Side-chain swaps in a minibinder against a DUF4397 protein

The target, a DUF4397 domain-containing protein from Eubacteriales: MRQWNDKYSLVRILHAIPEGESVDIFLNDVPFFNDLSFTNFSPYVYVPEGDYRITVYVTNTKENPIIDQDISVSVNDILTIALILDEDKAELLFIEEDTEIASGQNAKVRAIHLAPVSPTVNILADGEVLFSNVSYKDITEYKEVEPKVYRVDLEVAENNKLIRSNQITINENRIYSFYALGNVPNVQIIQSLDGVTFMI

The starting minibinder, 87 residues long: MFKNLTEERLKLIIEVVDKVLDDYGLEDVESAFLIPGPKISDDTGELYFNVLLIYYPDPEDKDDARFILFSVYFNDDGAYAVVDKVN

A model of the two together, with the target as the first chain:
């Protein structure tokens, strides 16, 4: 009689290596997602809790993986696993997501600095500092914000030099993450809806 | 608990996948992954989930993992599975 694991989490992958080739991703040697390019997310997938071997290859090579490691998935987690550079080597960064939406009619937002070789930054919303001193690989706490269209600015923390500016719409009852990706001078701000929509 | 993957739906999915595995004579199952859904069938209007199952044809050879891709449909009588791909 088979034993079924009936406890699941949501998992997706983000390709955050600037100028990196697209990749194919395997869990326990079975294809999880193919042809993932820089700045792109895989879909979320319901993944049973447990231990997995994750391997990542440059697309269509399936030889000499750039990542080959064991990972654990916990019950009712929501995870974005980012493929990043650390000292010229590929690495995985585990980014846990909140499972509870904001109170009232608000939203939650956070910032994640995944732009290697870039300075520590501040993130501003409508000219006010929302997150300060966010360094490479930092994952900020979530903050509640009112839903509206914001001007989101990314500035060098040391001297307030503007790196990037975007208009970003925040809808009520959502959780978003802002990802800073790329290399100076071409850092991007990517708004992503967190996976809490699939919880409950 | 997930909003779209309810305990009731998950129980039905497990039951129908179990039946298909019995029909294939497969005992060693590694894990089942589900694509977020449900989706709606163009042909029948039924709700369904895609399921990727990892299994071992030889339980002694963990280097030879294989997979089955199912579509699990819900109807008035419960659920049923259609095998989309086996490798």
């Amino acid at each position: 009689m088979r034993q079924w694991n009936d406890k699941y989490s949501l998992v997706r992958i983000l390709h955050a290596i600037p100028e990196g080739e697209s990749v194919d991703i395997f869990l326990n040697d079975v294809p999880f997602f193919n042809d993932l390019s820089f700045t792109n997310f895989s879909p979320y997938v319901y993944v049973p809790e447990g231990d997995y071997r994750i391997t990542v290859y440059v697309t269509n090579t399936k030889e000499n993986p750039i990542i080959d490691q064991d990972i654990s998935v916990s019950v009712n987690d929501i995870l974005t696993i980012a493929l990043i550079l650390d000292e010229d080597k590929a690495e995985l960064l585990f980014i846990e997501e909140d499972t509870e939406i904001a109170s009232g009619q608000n939203a939650k937002v956070r910032a994640i600095h995944l732009a290697p070789v870039s300075p520590t930054v501040n993130i501003l919303a409508d000219g006010e500092v929302l997150f300060s001193n966010v360094s490479y690989k930092d994952i900020t706490e979530y903050k509640e914000v009112e839903p509206k269209v914001y001007r989101v600015d990314l500035e060098v923390a040391e001297n307030n030099k503007l790196i990037r500016s975007n208009q970003i719409t925040i809808n009520e009852n959502r959780i978003y993450s802002f990802y800073a990706l790329g290399n100076v001078p071409n850092v991007q701000i990517i708004q992503s809806l967190d996976g809490v929509t699939f919880m409950i | 608990m997930f909003k779209n993957l309810t305990e009731e739906r998950l129980k039905l999915i497990i039951e129908v996948v179990d039946k298909v595995l019995d029909d294939y004579g497969l005992e060693d199952v590694e894990s089942a992954f589900l694509i977020p859904g449900p989706k709606i069938s163009d042909d029948t209007g039924e709700l369904y989930f895609n399921v990727l199952l990892i299994y071992y044809p030889d339980p002694e050879d963990k280097d030879d993992a294989r997979f089955i891709l199912f579509s699990v449909y819900f109807n008035d009588d419960g659920a049923y599975a259609v095998v989309d791909k086996v490798n």

The site has several parts. Target R2 and W4 lie in a loop against the binder's first helix. Target Y8 and Y46 meet the binder's opening loop and first strand, and that loop also reaches target F198 and M199. Target L27, V30, F32, V45, P48 and Y52 offer the binder's strands a largely nonpolar surface. All structures and binding outcomes here come from computation, not measurement.

Mutant 1. What does A32P do in the loop before the binder's first strand? Prediction: it is expected to enhance affinity greatly. Like alanine, proline rests against target W4 and has a backbone hydrogen bond to Y8. Next door, binder S31 gains a hydrogen bond to the backbone of target N5 and a contact with P48. Proline may favor a loop shape that suits this particular design. The mutant becomes the current lead.

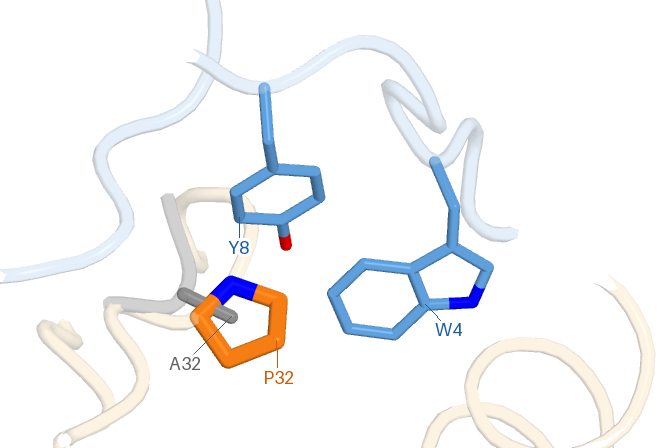
A32P beside target W4 and Y8, with the old side chain gray, the new one orange and target residues blue. Throughout, dashed lines are the polar contacts of just the one model drawn; the text goes by what most predictions agree on, which may be fewer bonds.

Mutant 2. How do F33V and G37F fare together in the first strand? Prediction: the mutant is a better predicted binder. Valine keeps target P48 and Y52 but gives up L27, F32 and V47. Phenylalanine 37 reaches target F32, F33 and V45, where glycine had no lasting contact. The new aromatic packing may outweigh the loss, though neither swap is tested alone. Both join the current lead.

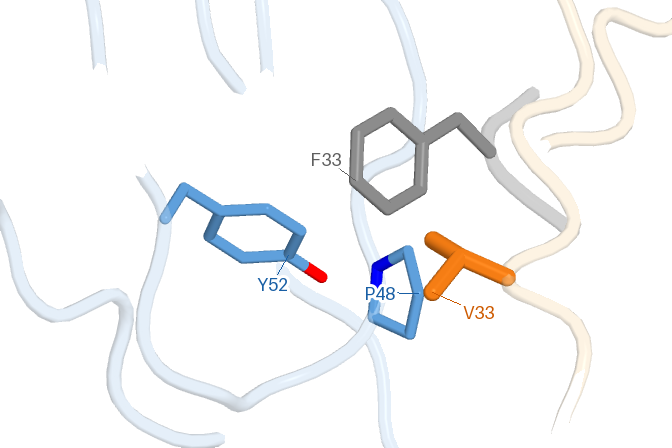
F33V near target P48 and Y52, with the old binder overlaid on the new pose.

Mutant 3. Does V17A, in the first helix, matter? Prediction: the swap is predicted to be harmless. Alanine still touches target W4, as valine does, so the extra methyl groups seem dispensable. The current lead keeps valine.

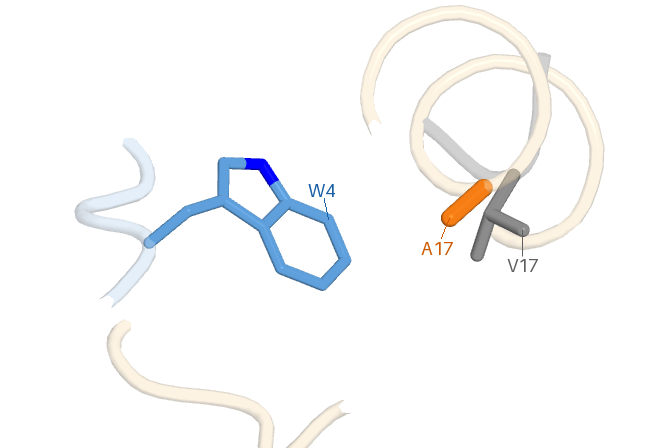
V17A beside target W4.

Mutant 4. What follows from D22W in the first helix with L34Y in the first strand? Prediction: the pair is expected to reduce affinity sharply. In the current lead, D22 forms a salt bridge with target R2, while L34 lies against target W4 and hydrogen-bonds through its backbone to Y8. The mutant cannot be placed reliably, so its contacts are unknown. Lost charge pairing, crowding by the rings or both could be responsible. Neither swap is kept.

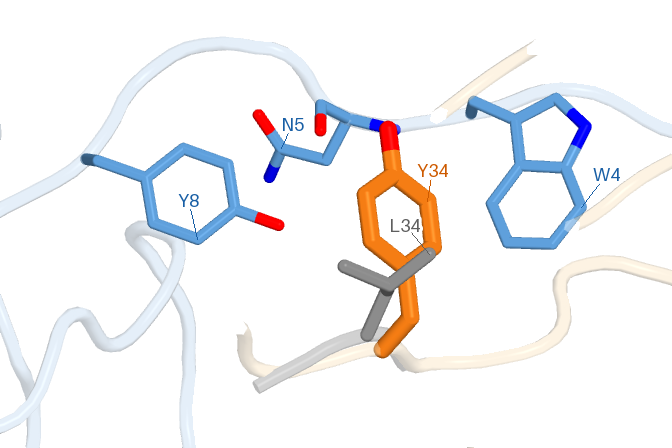
L34Y near target W4, N5 and Y8, with the mutant superimposed on the earlier design's pose.

Mutant 5. What about E30M, in the loop before the first strand? Prediction: the mutant is predicted to bind more weakly. Glutamate's backbone hydrogen-bonds to that of target Q3, whereas methionine finds no stable partner. The binder shifts, and its V33 leaves target P48 and Y52. Because the lost bond belongs to the backbone, the side chain probably acts indirectly, through loop shape. Glutamate stays.

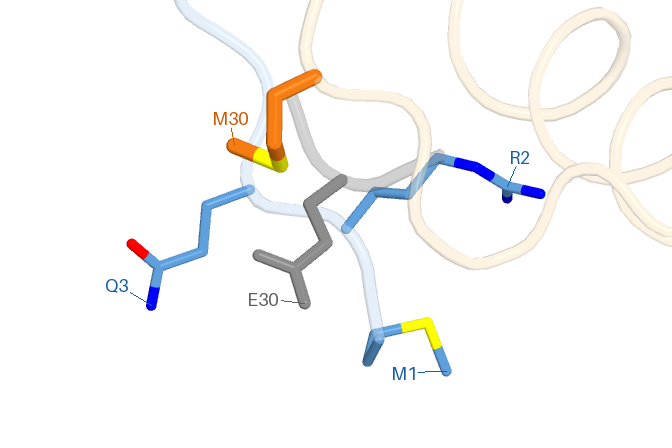
E30M with target M1, R2 and Q3.

Mutant 6. How does the opening loop respond to L5V? Prediction: the predicted effect is strongly negative. Leucine lies against target Y8 and Y46, but valine holds neither, and binder L10 also loses target D6. Binder T6 picks up Y46 without making up the difference. Valine is nonpolar too, but apparently too short to reach these rings. Leucine stays.

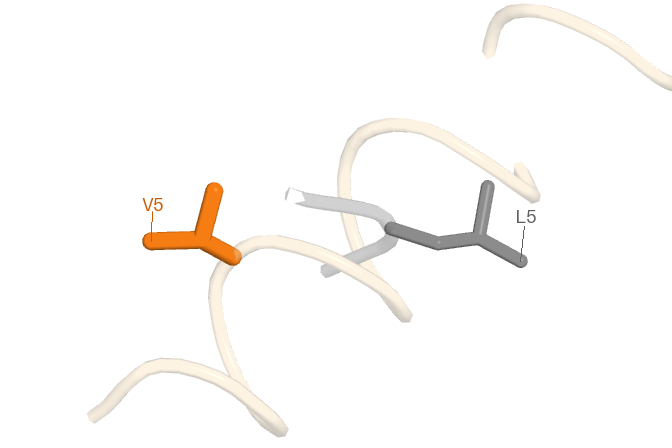
L5V, with the old binder overlaid on the new pose and no target residue near enough to draw.

Mutant 7. What happens with P36S in the first strand? Prediction: expected affinity is about the same. Proline contacts target Y8 and Y46 and pairs with the Y46 backbone, while serine only grazes Y46. The binder repositions so that its V33 meets target W4 and hydrogen-bonds to Y8, which may compensate. The swap is not carried forward.

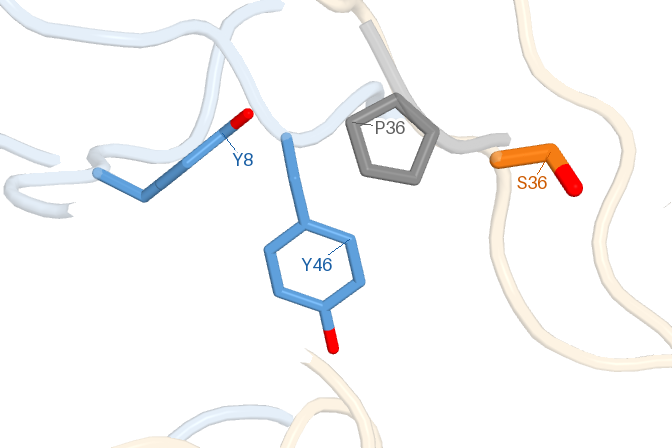
P36S beside target Y8 and Y46.

Mutant 8. Does F2S, in the opening loop, make a difference? Prediction: it is predicted to be harmful. Phenylalanine spreads across target Y8, S9, Y46 and M199, and serine maintains none of these contacts. A small polar group presumably cannot cover this mostly nonpolar patch. Phenylalanine remains.

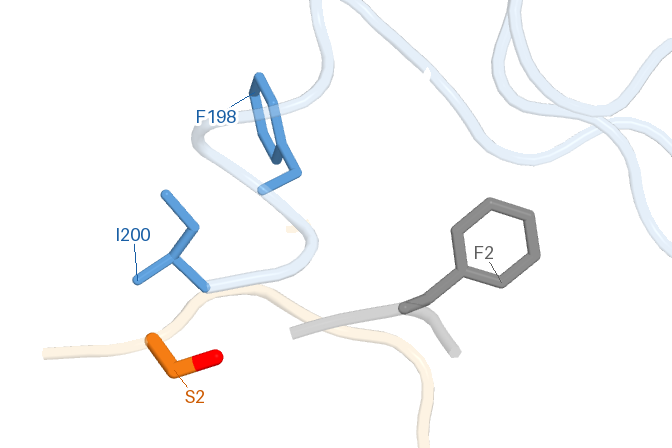
F2S near target F198 and I200, with the old binder superimposed on the new pose.

Mutant 9. Back in the first strand, what does P36L do? Prediction: the mutant is predicted to bind more tightly. Leucine keeps proline's contacts with target Y8 and Y46, including the backbone pairing. Binder I35 now reaches target L27 and V47, and binder E27 gains a backbone hydrogen bond to target R2. Leucine generally suits a strand better than proline and may help its neighbors settle while still covering the tyrosines. This becomes the current lead.

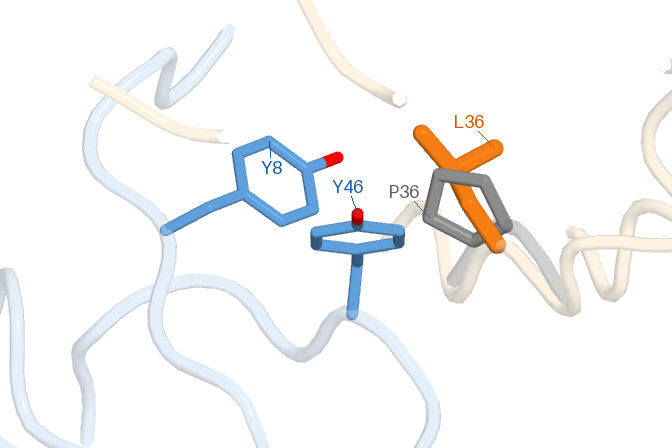
P36L beside target Y8 and Y46.

Mutant 10. What is the effect of D18V in the first helix? Prediction: little change in affinity is expected. Aspartate makes a salt bridge with target R2 and hydrogen bonds to R2 and W4, while valine retains only the packing against W4. The contacts do not explain why this costs so little. The current lead is unchanged.

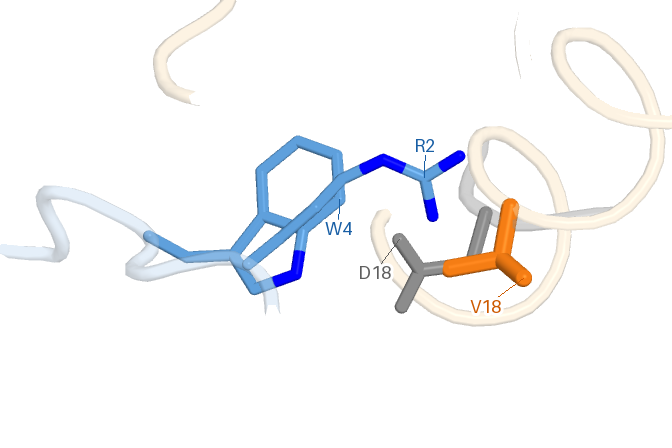
D18V with target R2 and W4.

Mutant 11. How does F67Y fare in the third strand? Prediction: the predicted effect is neutral. Either ring sits on target V30 and P31, and the added hydroxyl finds no hydrogen-bond partner on the target. Phenylalanine stays.

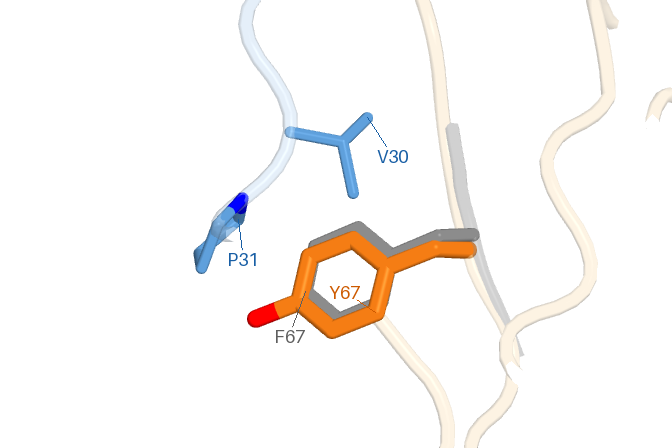
F67Y beside target V30 and P31.

Mutant 12. What comes of L34M in the first strand? Prediction: the mutant is a much poorer predicted binder. Leucine contacts target W4 and bonds through its backbone to Y8, but methionine lies against target L27, F32 and Y52 instead. Binder V33 takes over leucine's former role, and binder V17 loses target W4. This suggests that the strand slips by one residue, and that leucine's branched shape helps hold it in register. Leucine is retained.

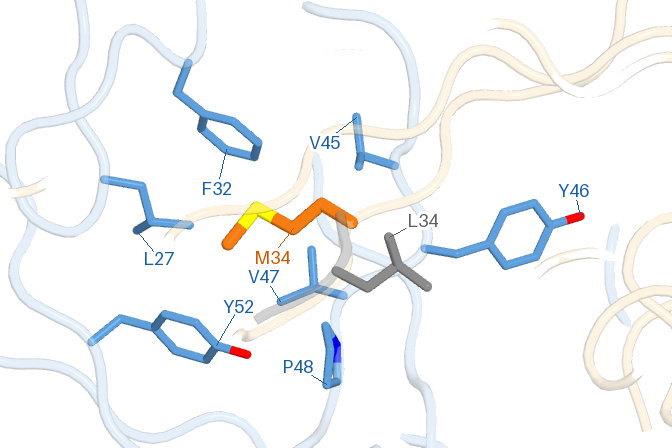
L34M among target L27, F32, V45, Y46, V47, P48 and Y52.

Mutant 13. What if the loop swap P32A accompanies F67Y in the third strand? Prediction: the pair is predicted to be harmless. Alanine keeps target W4 but loses proline's contact with R2, while binder V29 gains a backbone hydrogen bond to that arginine. Tyrosine again matches phenylalanine on target V30 and P31. Neither swap is adopted.

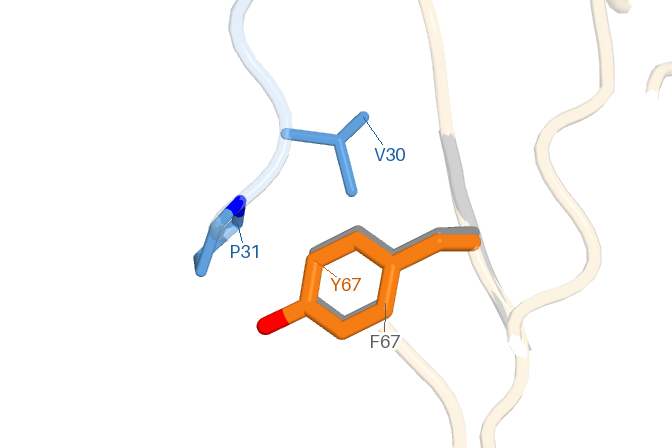
F67Y, made alongside P32A, beside target V30 and P31.

Mutant 14. And P32A alone? Prediction: the mutant is predicted to bind about as tightly as the current lead. The same trade occurs at target R2, with binder V29 bonding to it as position 32 lets go. Since this reverses the swap in mutant 1, proline's value seems to depend on context, perhaps fading once the adjoining strand has changed. Proline stays.

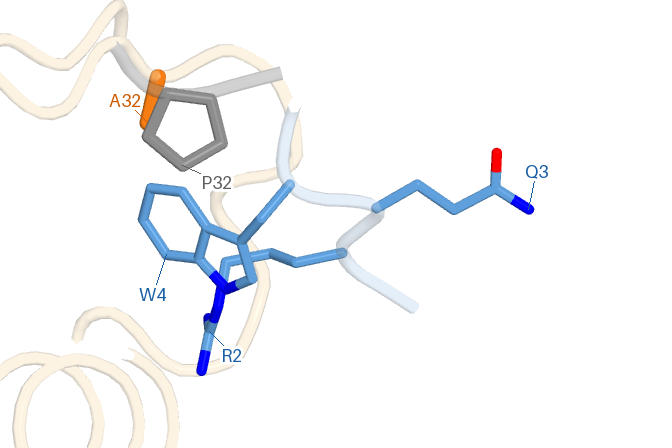
P32A with target R2, Q3 and W4.

Mutant 15. How do V17M in the first helix and L36N in the first strand combine? Prediction: they are expected to reduce affinity. Methionine touches target W4, as valine does. Asparagine only brushes target V45 and Y46, losing leucine's packing on the tyrosines and its backbone pairing. The contacts point to L36N as the likelier cause, but the swaps are not separated. Both are dropped.

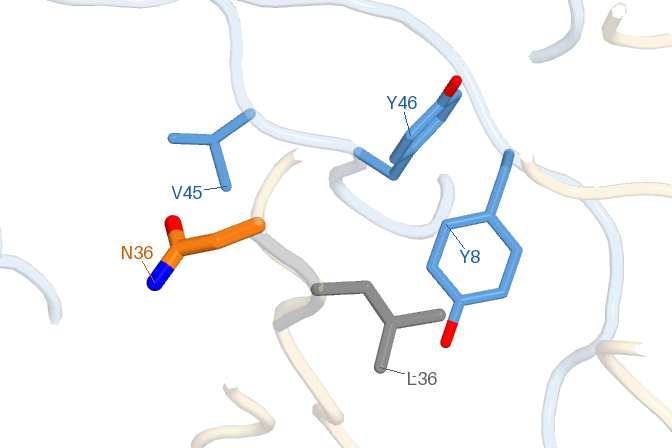
L36N near target Y8, V45 and Y46.

Mutant 16. What does L36I do at the same strand position? Prediction: computed binding is essentially unchanged. Isoleucine preserves the contacts with target Y8 and Y46 and the backbone pairing, so either aliphatic shape appears to fit. The current lead keeps leucine.

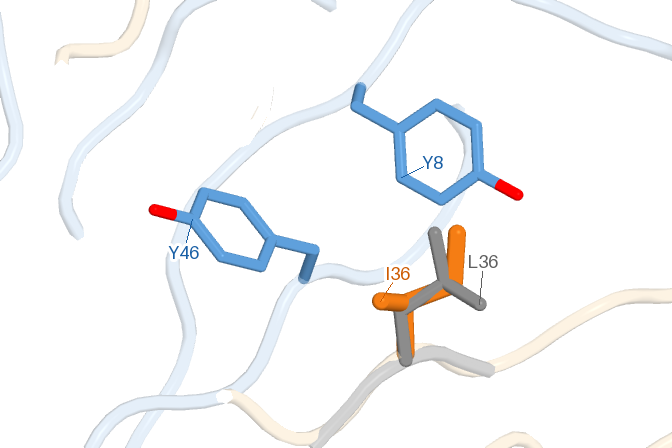
L36I beside target Y8 and Y46.

Mutant 17. How does the first strand respond to V33A? Prediction: the mutant is an equally good predicted binder, or close to it. Valine touches target P48 and Y52, while alanine has no persistent contact, suggesting that this packing adds little here. Valine stays.

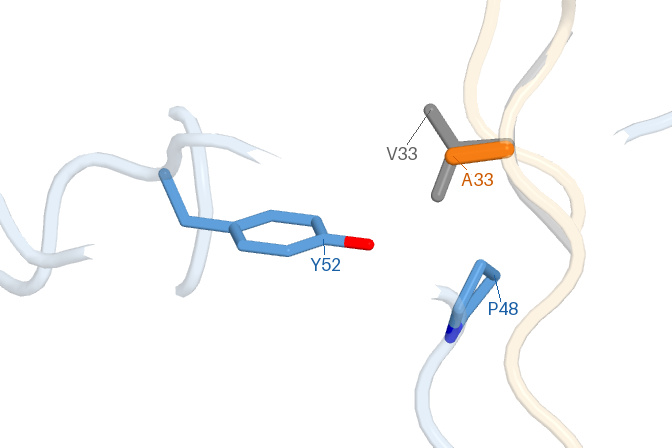
V33A near target P48 and Y52.

The best design overall is mutant 9, which carries A32P, F33V, P36L and G37F. It is predicted to bind far more tightly than the start, with a confidently modelled interface.

Its sequence: MFKNLTEERLKLIIEVVDKVLDDYGLEDVESPVLILFPKISDDTGELYFNVLLIYYPDPEDKDDARFILFSVYFNDDGAYAVVDKVN

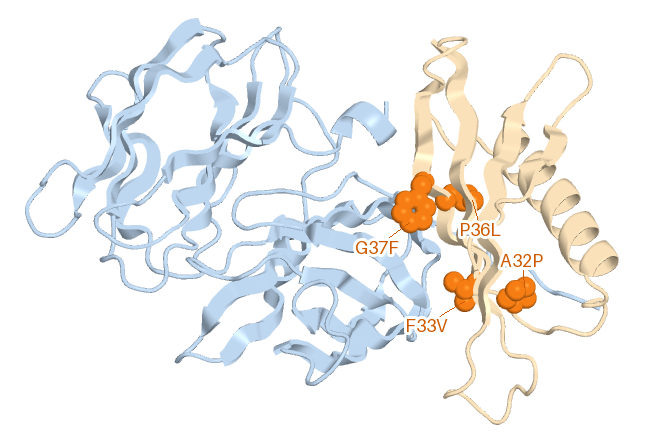
The final complex, with the target pale blue, the binder pale orange and side chains that differ from the start as orange spheres.

What does this target want from a binder? The predictions favor nonpolar side chains large enough to cover target Y8 and Y46: phenylalanine at binder position 2, leucine at 5, and leucine or isoleucine at 36, whose backbone pairs with target Y46. They also favor leucine at 34 against target W4. Phenylalanine at 37, on target F32, F33 and V45, is favored too, though only tested with F33V.

Binder positions 17, 18, 33 and 67 tolerate the single swaps tried, and in the final design position 32 accepts proline or alanine. The predictions argue against shrinking binder F2 or L5 and against methionine at 30 or 34. With less certainty, because these swaps come in pairs, they also discourage asparagine at 36, tyrosine at 34 and giving up the salt bridge between binder D22 and target R2.